Side-chain swaps in a minibinder against a bacterial DUF4242 domain-containing protein

The target was a bacterial DUF4242 domain-containing protein, or possibly one domain of it.

Target sequence: MSLYIIVHSLKVSSEQFSAAMQSEAVPELAKAMSSGATPAKCLKSWNPLPYGKTDTFICLWEANNPSDIEATLGPDMLGMITCDPMQVDEIDWADVAKAAI

Starting binder sequence: SREERVIAILRMNLSQARENLAIAQSPQPVPMEGLEYQRREAKLFIAMARKKIRKYPGNRRIVRLARRNLPELQRILREIEAVIRARS

Modelled complex:
Amino acid sequence: MSLYIIVHSLKVSSEQFSAAMQSEAVPELAKAMSSGATPAKCLKSWNPLPYGKTDTFICLWEANNPSDIEATLGPDMLGMITCDPMQVDEIDWADVAKAAI
Amino acid sequence: SREERVIAILRMNLSQARENLAIAQSPQPVPMEGLEYQRREAKLFIAMARKKIRKYPGNRRIVRLARRNLPELQRILREIEAVIRARS
């Protein structure tokens, strides 16, 4: 399993995206990801929309490969957001600080 | 279940609206585009709560939660609009 950051660009208005995120499918997807029933798992998201950056939504994913992320998102979500995963390594600066002592 | 999914959505909507208001009222000014997004989202959540009451009139858990949400969401909307007016 590898970590991926995705800076999604919205293909639809922020209002349309917000409404889609309120669909009944969202709690079902969250439950499926939490139980390990999906090819990939979204660990965390950052929502800049309330702060005025209204074209972006940011996610951290755990996956074996990028195609598993697309499979988990599905065609409806991919119609609303771009998906260009960037494989990353995590730096925990608290751990760096502890090692420096 | 369908009931639990609807209840989860109603709870998430109120939680998000409350978080938005806290952002709007923070000491660090939020750009007007962000405040307008928050205003529109509060309106969406009100409309959704009203729609759930109409769609599930016999479901006492859904109706009670949606009715409880409405006055709080309406207050949040008014407070966001007040922030917008103060910064206009």

All structures and binding outcomes described here were computed, and none was measured.

1. The E33D+L44Y mutant had far weaker predicted binding than the starting design. In binder helix 2, Glu33 had grazed target Gly52 and Leu44 had packed against target Ala19. The mutant could not be placed reliably on the target. A bulky tyrosine may have crowded that alanine, but the two swaps were not separated.

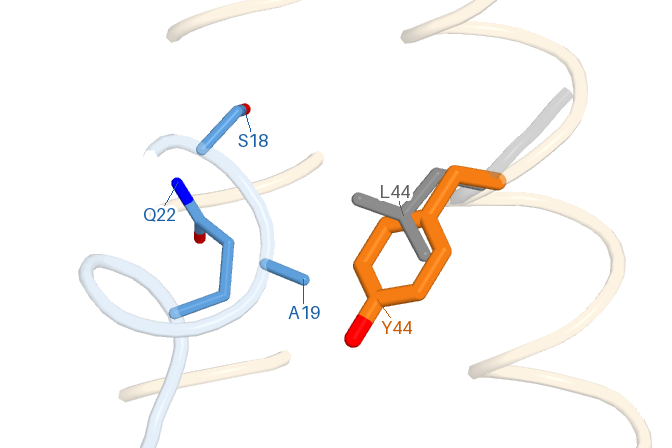
L44Y beside target Ser18, Ala19 and Gln22, with the old side chain gray, the new one orange and target residues blue. Throughout, dashed lines are the polar contacts of just the one model drawn; a bond that most other predictions lack is treated as absent in the text.

2. R40Y alone was predicted to destabilize the complex. Arg40, in binder helix 2, had only brushed target Ser14 and Glu15, and the mutant's binding position was uncertain. The swap removed a positive charge near a glutamate, but such faint contacts did not explain the result.

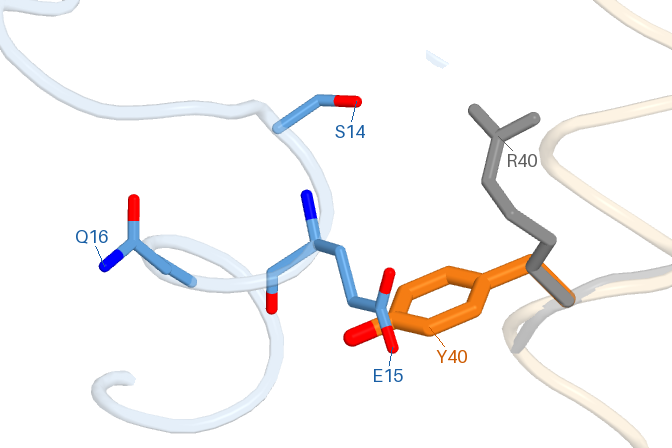
R40Y overlaid on the earlier pose, near target Ser14, Glu15 and Gln16.

3. With Y37R, predicted binding was much weaker. The ring of Tyr37, in binder helix 2, had rested against target Ser14, Ser18, Leu49 and Pro50, whereas the mutant found no dependable pose. A flexible, charged arginine was probably a poor substitute for a broad aromatic surface against leucine and proline.

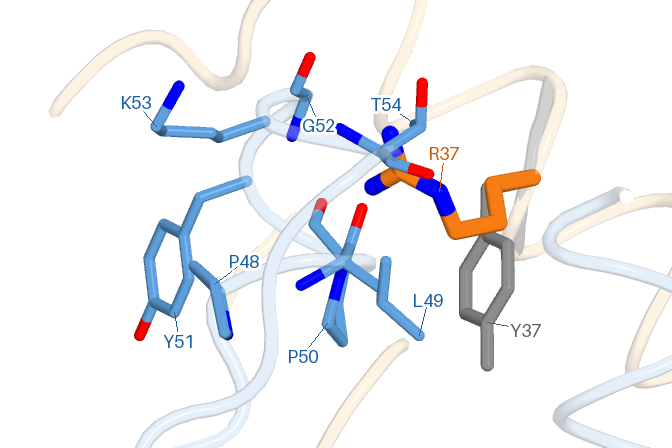
Y37R overlaid on the earlier pose, with target Leu49, Pro50, Tyr51 and neighboring residues.

4. N13S+G34A+E41D was predicted to destabilize the complex severely. Binder Asn13 had lightly touched target Gln22, binder Gly34 had skimmed the target loop from Leu49 to Gly52, and binder Glu41 had hydrogen-bonded to target Ser18. No convincing complex emerged. Shorter polar side chains may have fallen short of their partners, or the added methyl may have crowded the loop.

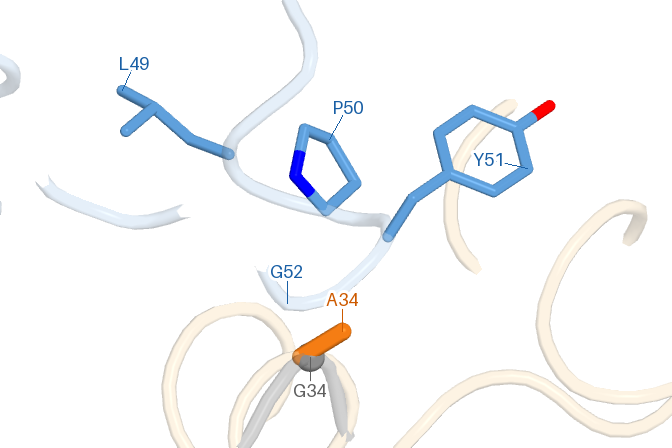
G34A overlaid on the earlier pose, beside target Leu49, Pro50, Tyr51 and Gly52.

5. Predicted binding was also far weaker for R2E+I23A+P31V, whose placement remained unresolved. Binder Arg2 had formed a salt bridge with target Glu24, while binder Ile23 had packed on target Tyr51 and the binder's loop residue Pro31 had grazed it. Charge repulsion, lost nonpolar surface and a looser loop were all plausible causes.

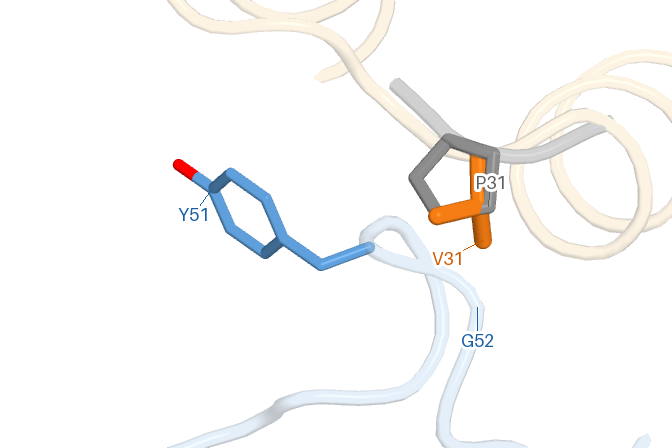
P31V overlaid on the earlier pose, near target Tyr51 and Gly52.

6. F45E weakened predicted binding. Phe45, in binder helix 2, had lain against target Gln22, and the glutamate mutant had no reliable pose. An aromatic ring can cover the flat amide of a glutamine, whereas a carboxylate offers less surface and is costly to shield from water, which may account for the loss.

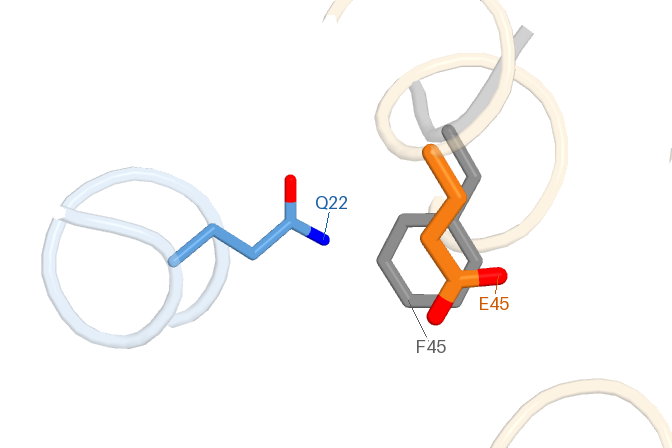
F45E beside target Gln22.

7. The N13F+F45L mutant was likewise predicted to form a less stable complex, of uncertain geometry. Binder Asn13 and Phe45 had both faced target Gln22, the former only loosely. Adding a ring on helix 1 evidently did not make up for removing one from helix 2, although either swap could have been responsible.

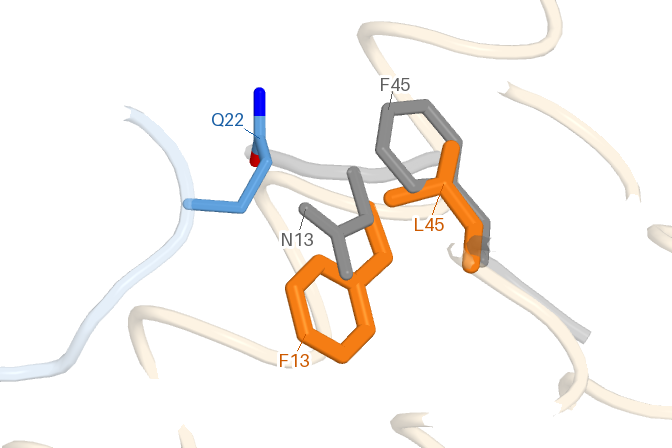
N13F and F45L with target Gln22.

8. I9L gave much stronger predicted binding. In binder helix 1, Ile9 had packed on target Glu24 and Pro27, and Leu9 packed on Gln22 and Pro27. Binder Met12 also reached target Pro27, and hydrogen bonds formed from binder Asn13 to target Gln22 and from binder Tyr37 to target Ser18, although binder Arg5 lost its salt bridge to target Glu24. Leucine branches farther from the backbone than isoleucine and favors helices, so it may have seated this helix better. The mutant became the working design.

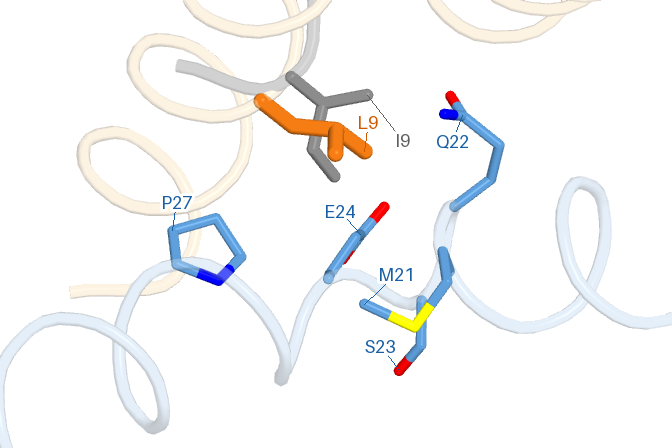
I9L among target Met21, Gln22, Ser23, Glu24 and Pro27.

9. Relative to the new working design, I23V+R40Y had far weaker predicted binding. Binder Ile23 had packed on target Pro50 and Tyr51, and binder Arg40 had sat at the fringe of target Ser14 and Glu15. The mutant could not be positioned with confidence. The direction matched that of R40Y alone, but the contacts did not explain the size of the loss.

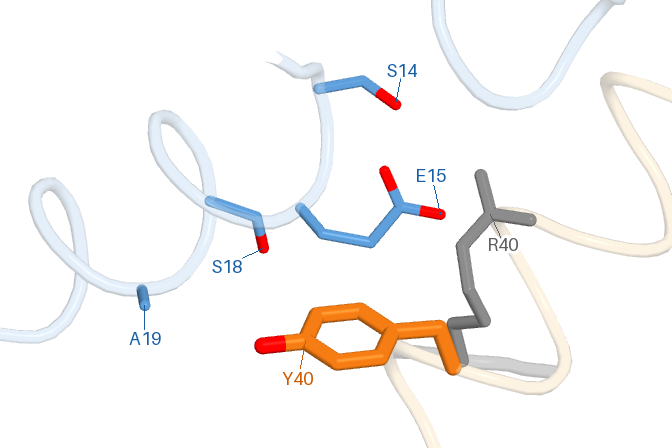
R40Y near target Ser14, Glu15, Ser18 and Ala19.

10. M48N left predicted binding essentially unchanged. Met48, in binder helix 2, had packed on target Gln22, which the shorter, polar asparagine hardly reached, while binder Leu9 gained contact with target Glu24. The methionine's packing therefore seemed dispensable or easily offset. The working design kept Met48.

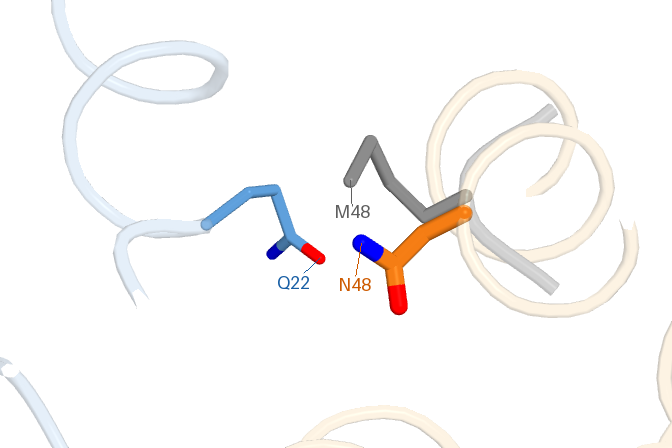
M48N beside target Gln22.

11. M12W+Y37E was predicted to destabilize the complex greatly, and no trustworthy pose was obtained. Binder Met12 had packed on target Pro27, and binder Tyr37 had covered target Ser14, Leu49 and Pro50 while hydrogen-bonding to Ser18. As with Y37R, a charge probably could not replace that ring, though the large tryptophan may also have interfered.

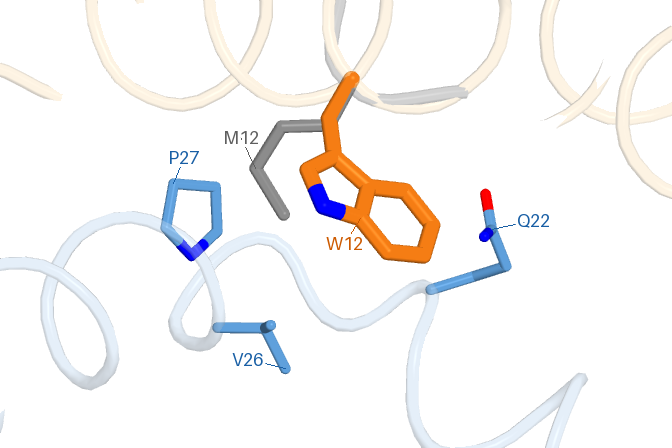
M12W overlaid on the earlier pose, near target Gln22, Val26 and Pro27.

12. For R5L+L44E, predicted binding was much weaker and the arrangement of the chains was unclear. Binder Arg5 had made only glancing contact with target Glu24, Pro27 and Glu28, whereas binder Leu44 had packed on target Ser18 and Gln22. Putting a charge in place of a packed leucine seemed the likelier cause, but it was not isolated.

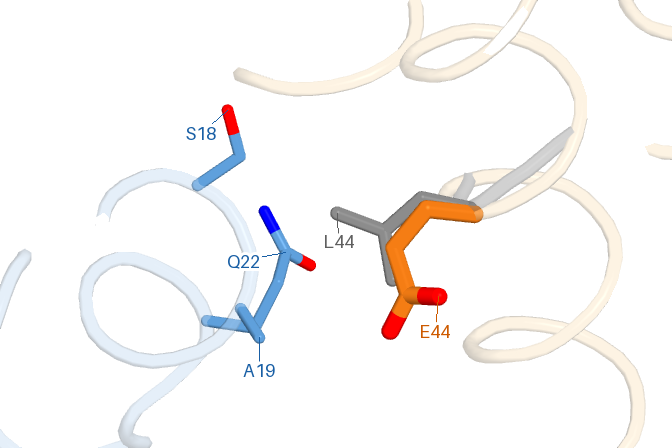
L44E overlaid on the earlier pose, with target Ser18, Ala19 and Gln22.

13. A large predicted destabilization followed R5Y+R40A+E41V. Binder Arg5 and Arg40 had been marginal contacts near target Glu24 and Glu15, respectively, and binder Glu41 had hydrogen-bonded to target Ser18. The mutant had no well-defined pose. Valine cannot make that side-chain bond and suits helices less well, and removing both arginines may have reduced attraction to the acidic surface.

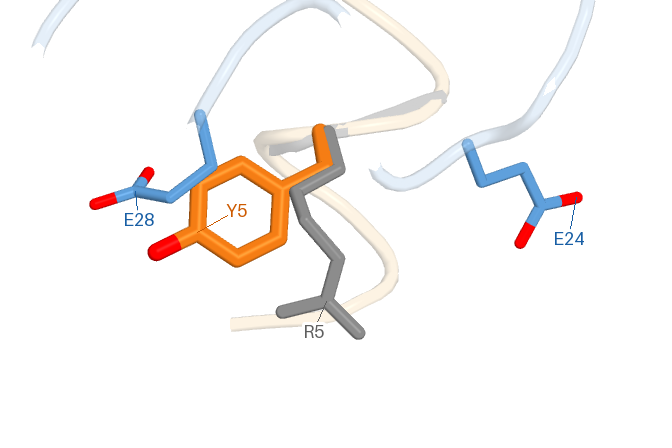
R5Y overlaid on the earlier pose, near target Glu24 and Glu28.

14. E4G+E33T+R40Y was predicted to stabilize the complex. Binder position 4 had no lasting target contact before or after. Where binder Glu33 and Arg40 had only brushed the target, Thr33 hydrogen-bonded to the backbone of target Gly52, and Tyr40 packed on target Glu15 and hydrogen-bonded to its backbone. Binder Arg5 regained its salt bridge to target Glu24 as binder Lys52 lost its own, and the Met12 packing and Tyr37 hydrogen bond lapsed. Since R40Y had fared poorly before, any benefit from it apparently depended on the accompanying swaps. All three were carried forward.

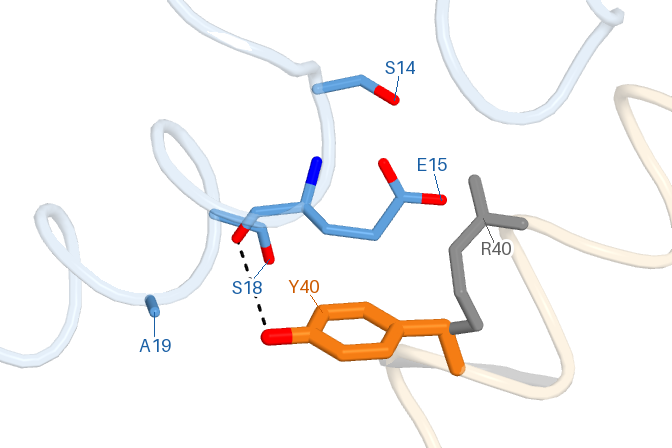
R40Y with target Ser14, Glu15, Ser18 and Ala19.

15. Predicted binding was stronger with R5G+E19K. Binder Arg5 had packed on target Glu24, Pro27 and Glu28 and formed a salt bridge with Glu24; glycine kept only faint contact with Pro27 and Glu28. Binder position 19 made no persistent contact as either residue. Binder Lys52 recovered its bridge to target Glu24, perhaps compensating for the arginine, but the contacts did not clearly explain the gain. This mutant became the working design.

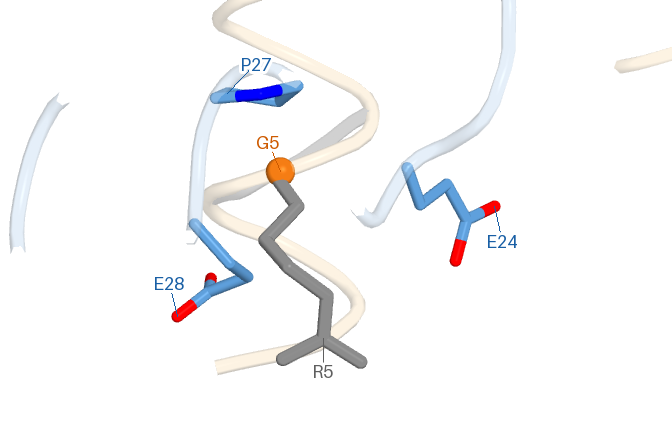
R5G near target Glu24, Pro27 and Glu28.

16. L9Y+L44E made predicted binding far weaker. Binder Tyr9 kept leucine's packing on target Gln22 and Pro27 and added a hydrogen bond to the backbone of target Met21, but no longer packed on Glu24. Binder Glu44 scarcely touched target Ala19 and Gln22, where leucine had packed on both and on Ser18. Binder Val6 and Ala8 lost their packing too. The new hydrogen bond apparently could not offset the poorer nonpolar fit.

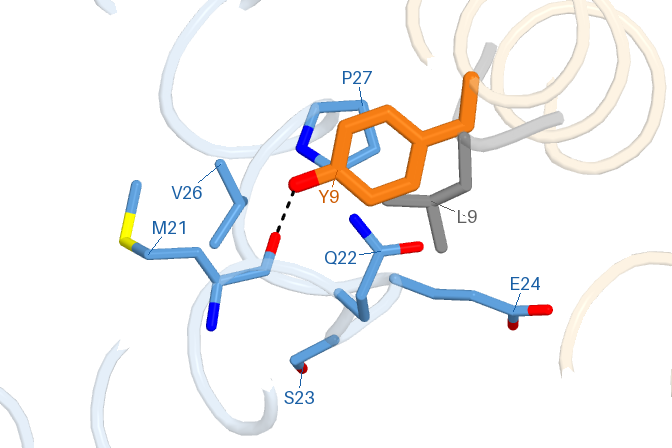
L9Y among target Met21, Gln22, Ser23, Glu24, Val26 and Pro27.

17. T33A+Y40R+K52F was predicted to leave the complex far less stable. Binder Ala33 and Arg40 lost the hydrogen bonds to the backbone of target Gly52 and Glu15, along with the tyrosine's packing. Binder Phe52 only grazed target Glu24, although binder Lys55 took over the salt bridge. The result suggested that these polar contacts mattered collectively, without showing which mattered most.

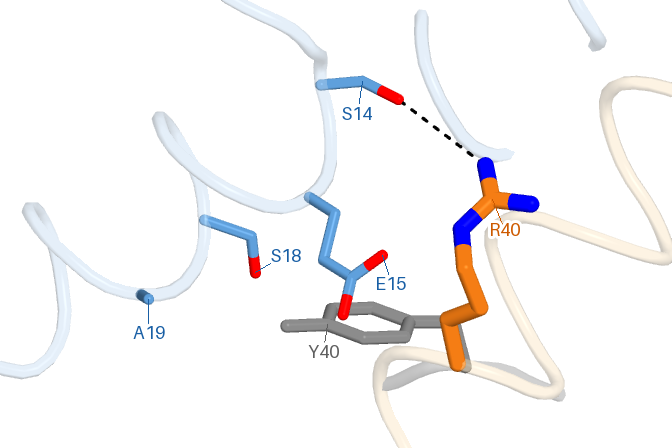
Y40R near target Ser14, Glu15, Ser18 and Ala19.

18. The R2K+L9E+F45W mutant had much weaker predicted binding. Binder Lys2 lost arginine's slight contact with target Glu24. Binder Glu9 and Trp45 each hydrogen-bonded to target Gln22, but Phe45's packing there was lost, as was Leu9's on target Glu24 and Pro27. Glu9 packed on target Gln22 and Ser23, with its negative charge close to that of Glu24. Repulsion and lost packing probably outweighed the new bonds.

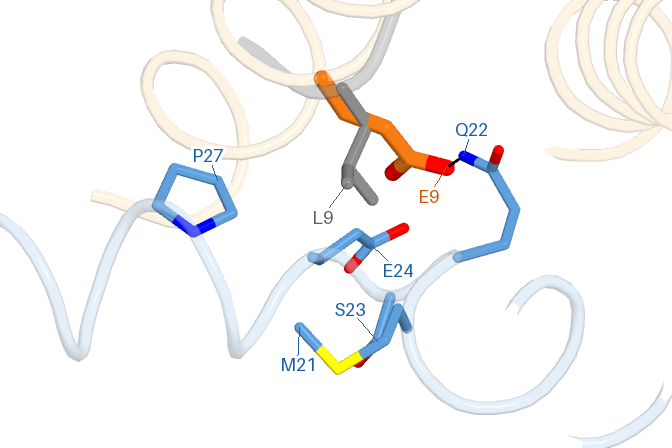
L9E among target Met21, Gln22, Ser23, Glu24 and Pro27.

19. I23V+E79R strengthened predicted binding and was kept. Binder Val23 packed on target Tyr51 as isoleucine had, and position 79, in binder helix 3, stayed clear of the target. New hydrogen bonds joined the backbone of binder Ser1 to target Lys31 and binder Tyr37 to target Ser18, and binder Lys55 formed a salt bridge with target Glu24. Binder Glu41 lost its bond to target Ser18, and binder Ala8 and Leu9 lost some packing. Added positive charge may have suited the target's glutamates, but neither swap was tested alone.

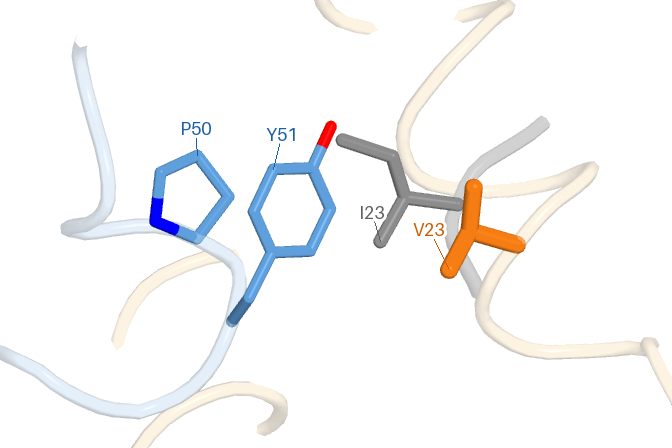
I23V beside target Pro50 and Tyr51.

The best design overall was this last mutant, which carried E4G+R5G+I9L+E19K+I23V+E33T+R40Y+E79R. Its interface was modelled with confidence, and its predicted binding was far stronger than at the start.

Final binder sequence: SREGGVIALLRMNLSQARKNLAVAQSPQPVPMTGLEYQRYEAKLFIAMARKKIRKYPGNRRIVRLARRNLPELQRILRRIEAVIRARS

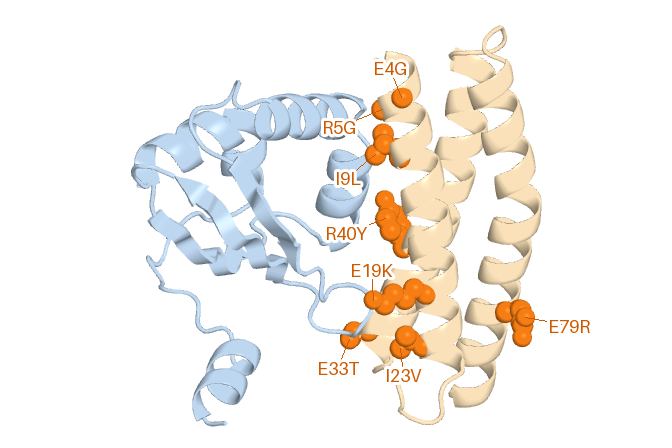
The whole final complex, with the target pale blue, the binder pale orange and side chains that differ from the start as orange spheres.

Against this target, the predictions favored leucine at binder position 9, beside target Glu24 and Pro27, the only improvement traced to a single swap. They also favored aromatic rings at binder position 37, over target Ser14, Ser18, Leu49 and Pro50, and at position 45, as phenylalanine against target Gln22. Binder Leu44 against target Ser18, Ala19 and Gln22, and valine or isoleucine at binder position 23 against target Tyr51, supplied further nonpolar packing, while Met48 appeared replaceable.

Around this packing, the favored design placed polar groups where the target offered partners: binder Asn13 at target Gln22, and binder Thr33, Gln38 and Tyr40 at the backbone of target Gly52, Pro50 and Glu15, respectively. Tyr40 appeared useful only in context. Binder Lys52, Lys55 and Tyr56 surrounded target Glu24 with positive charge and hydrogen-bond donors. The predictions argued against charged side chains at binder positions 37 and 45 and, on evidence from combined swaps only, against glutamate at 44, acidic residues near target Glu24, and trading a close nonpolar fit for an extra hydrogen bond.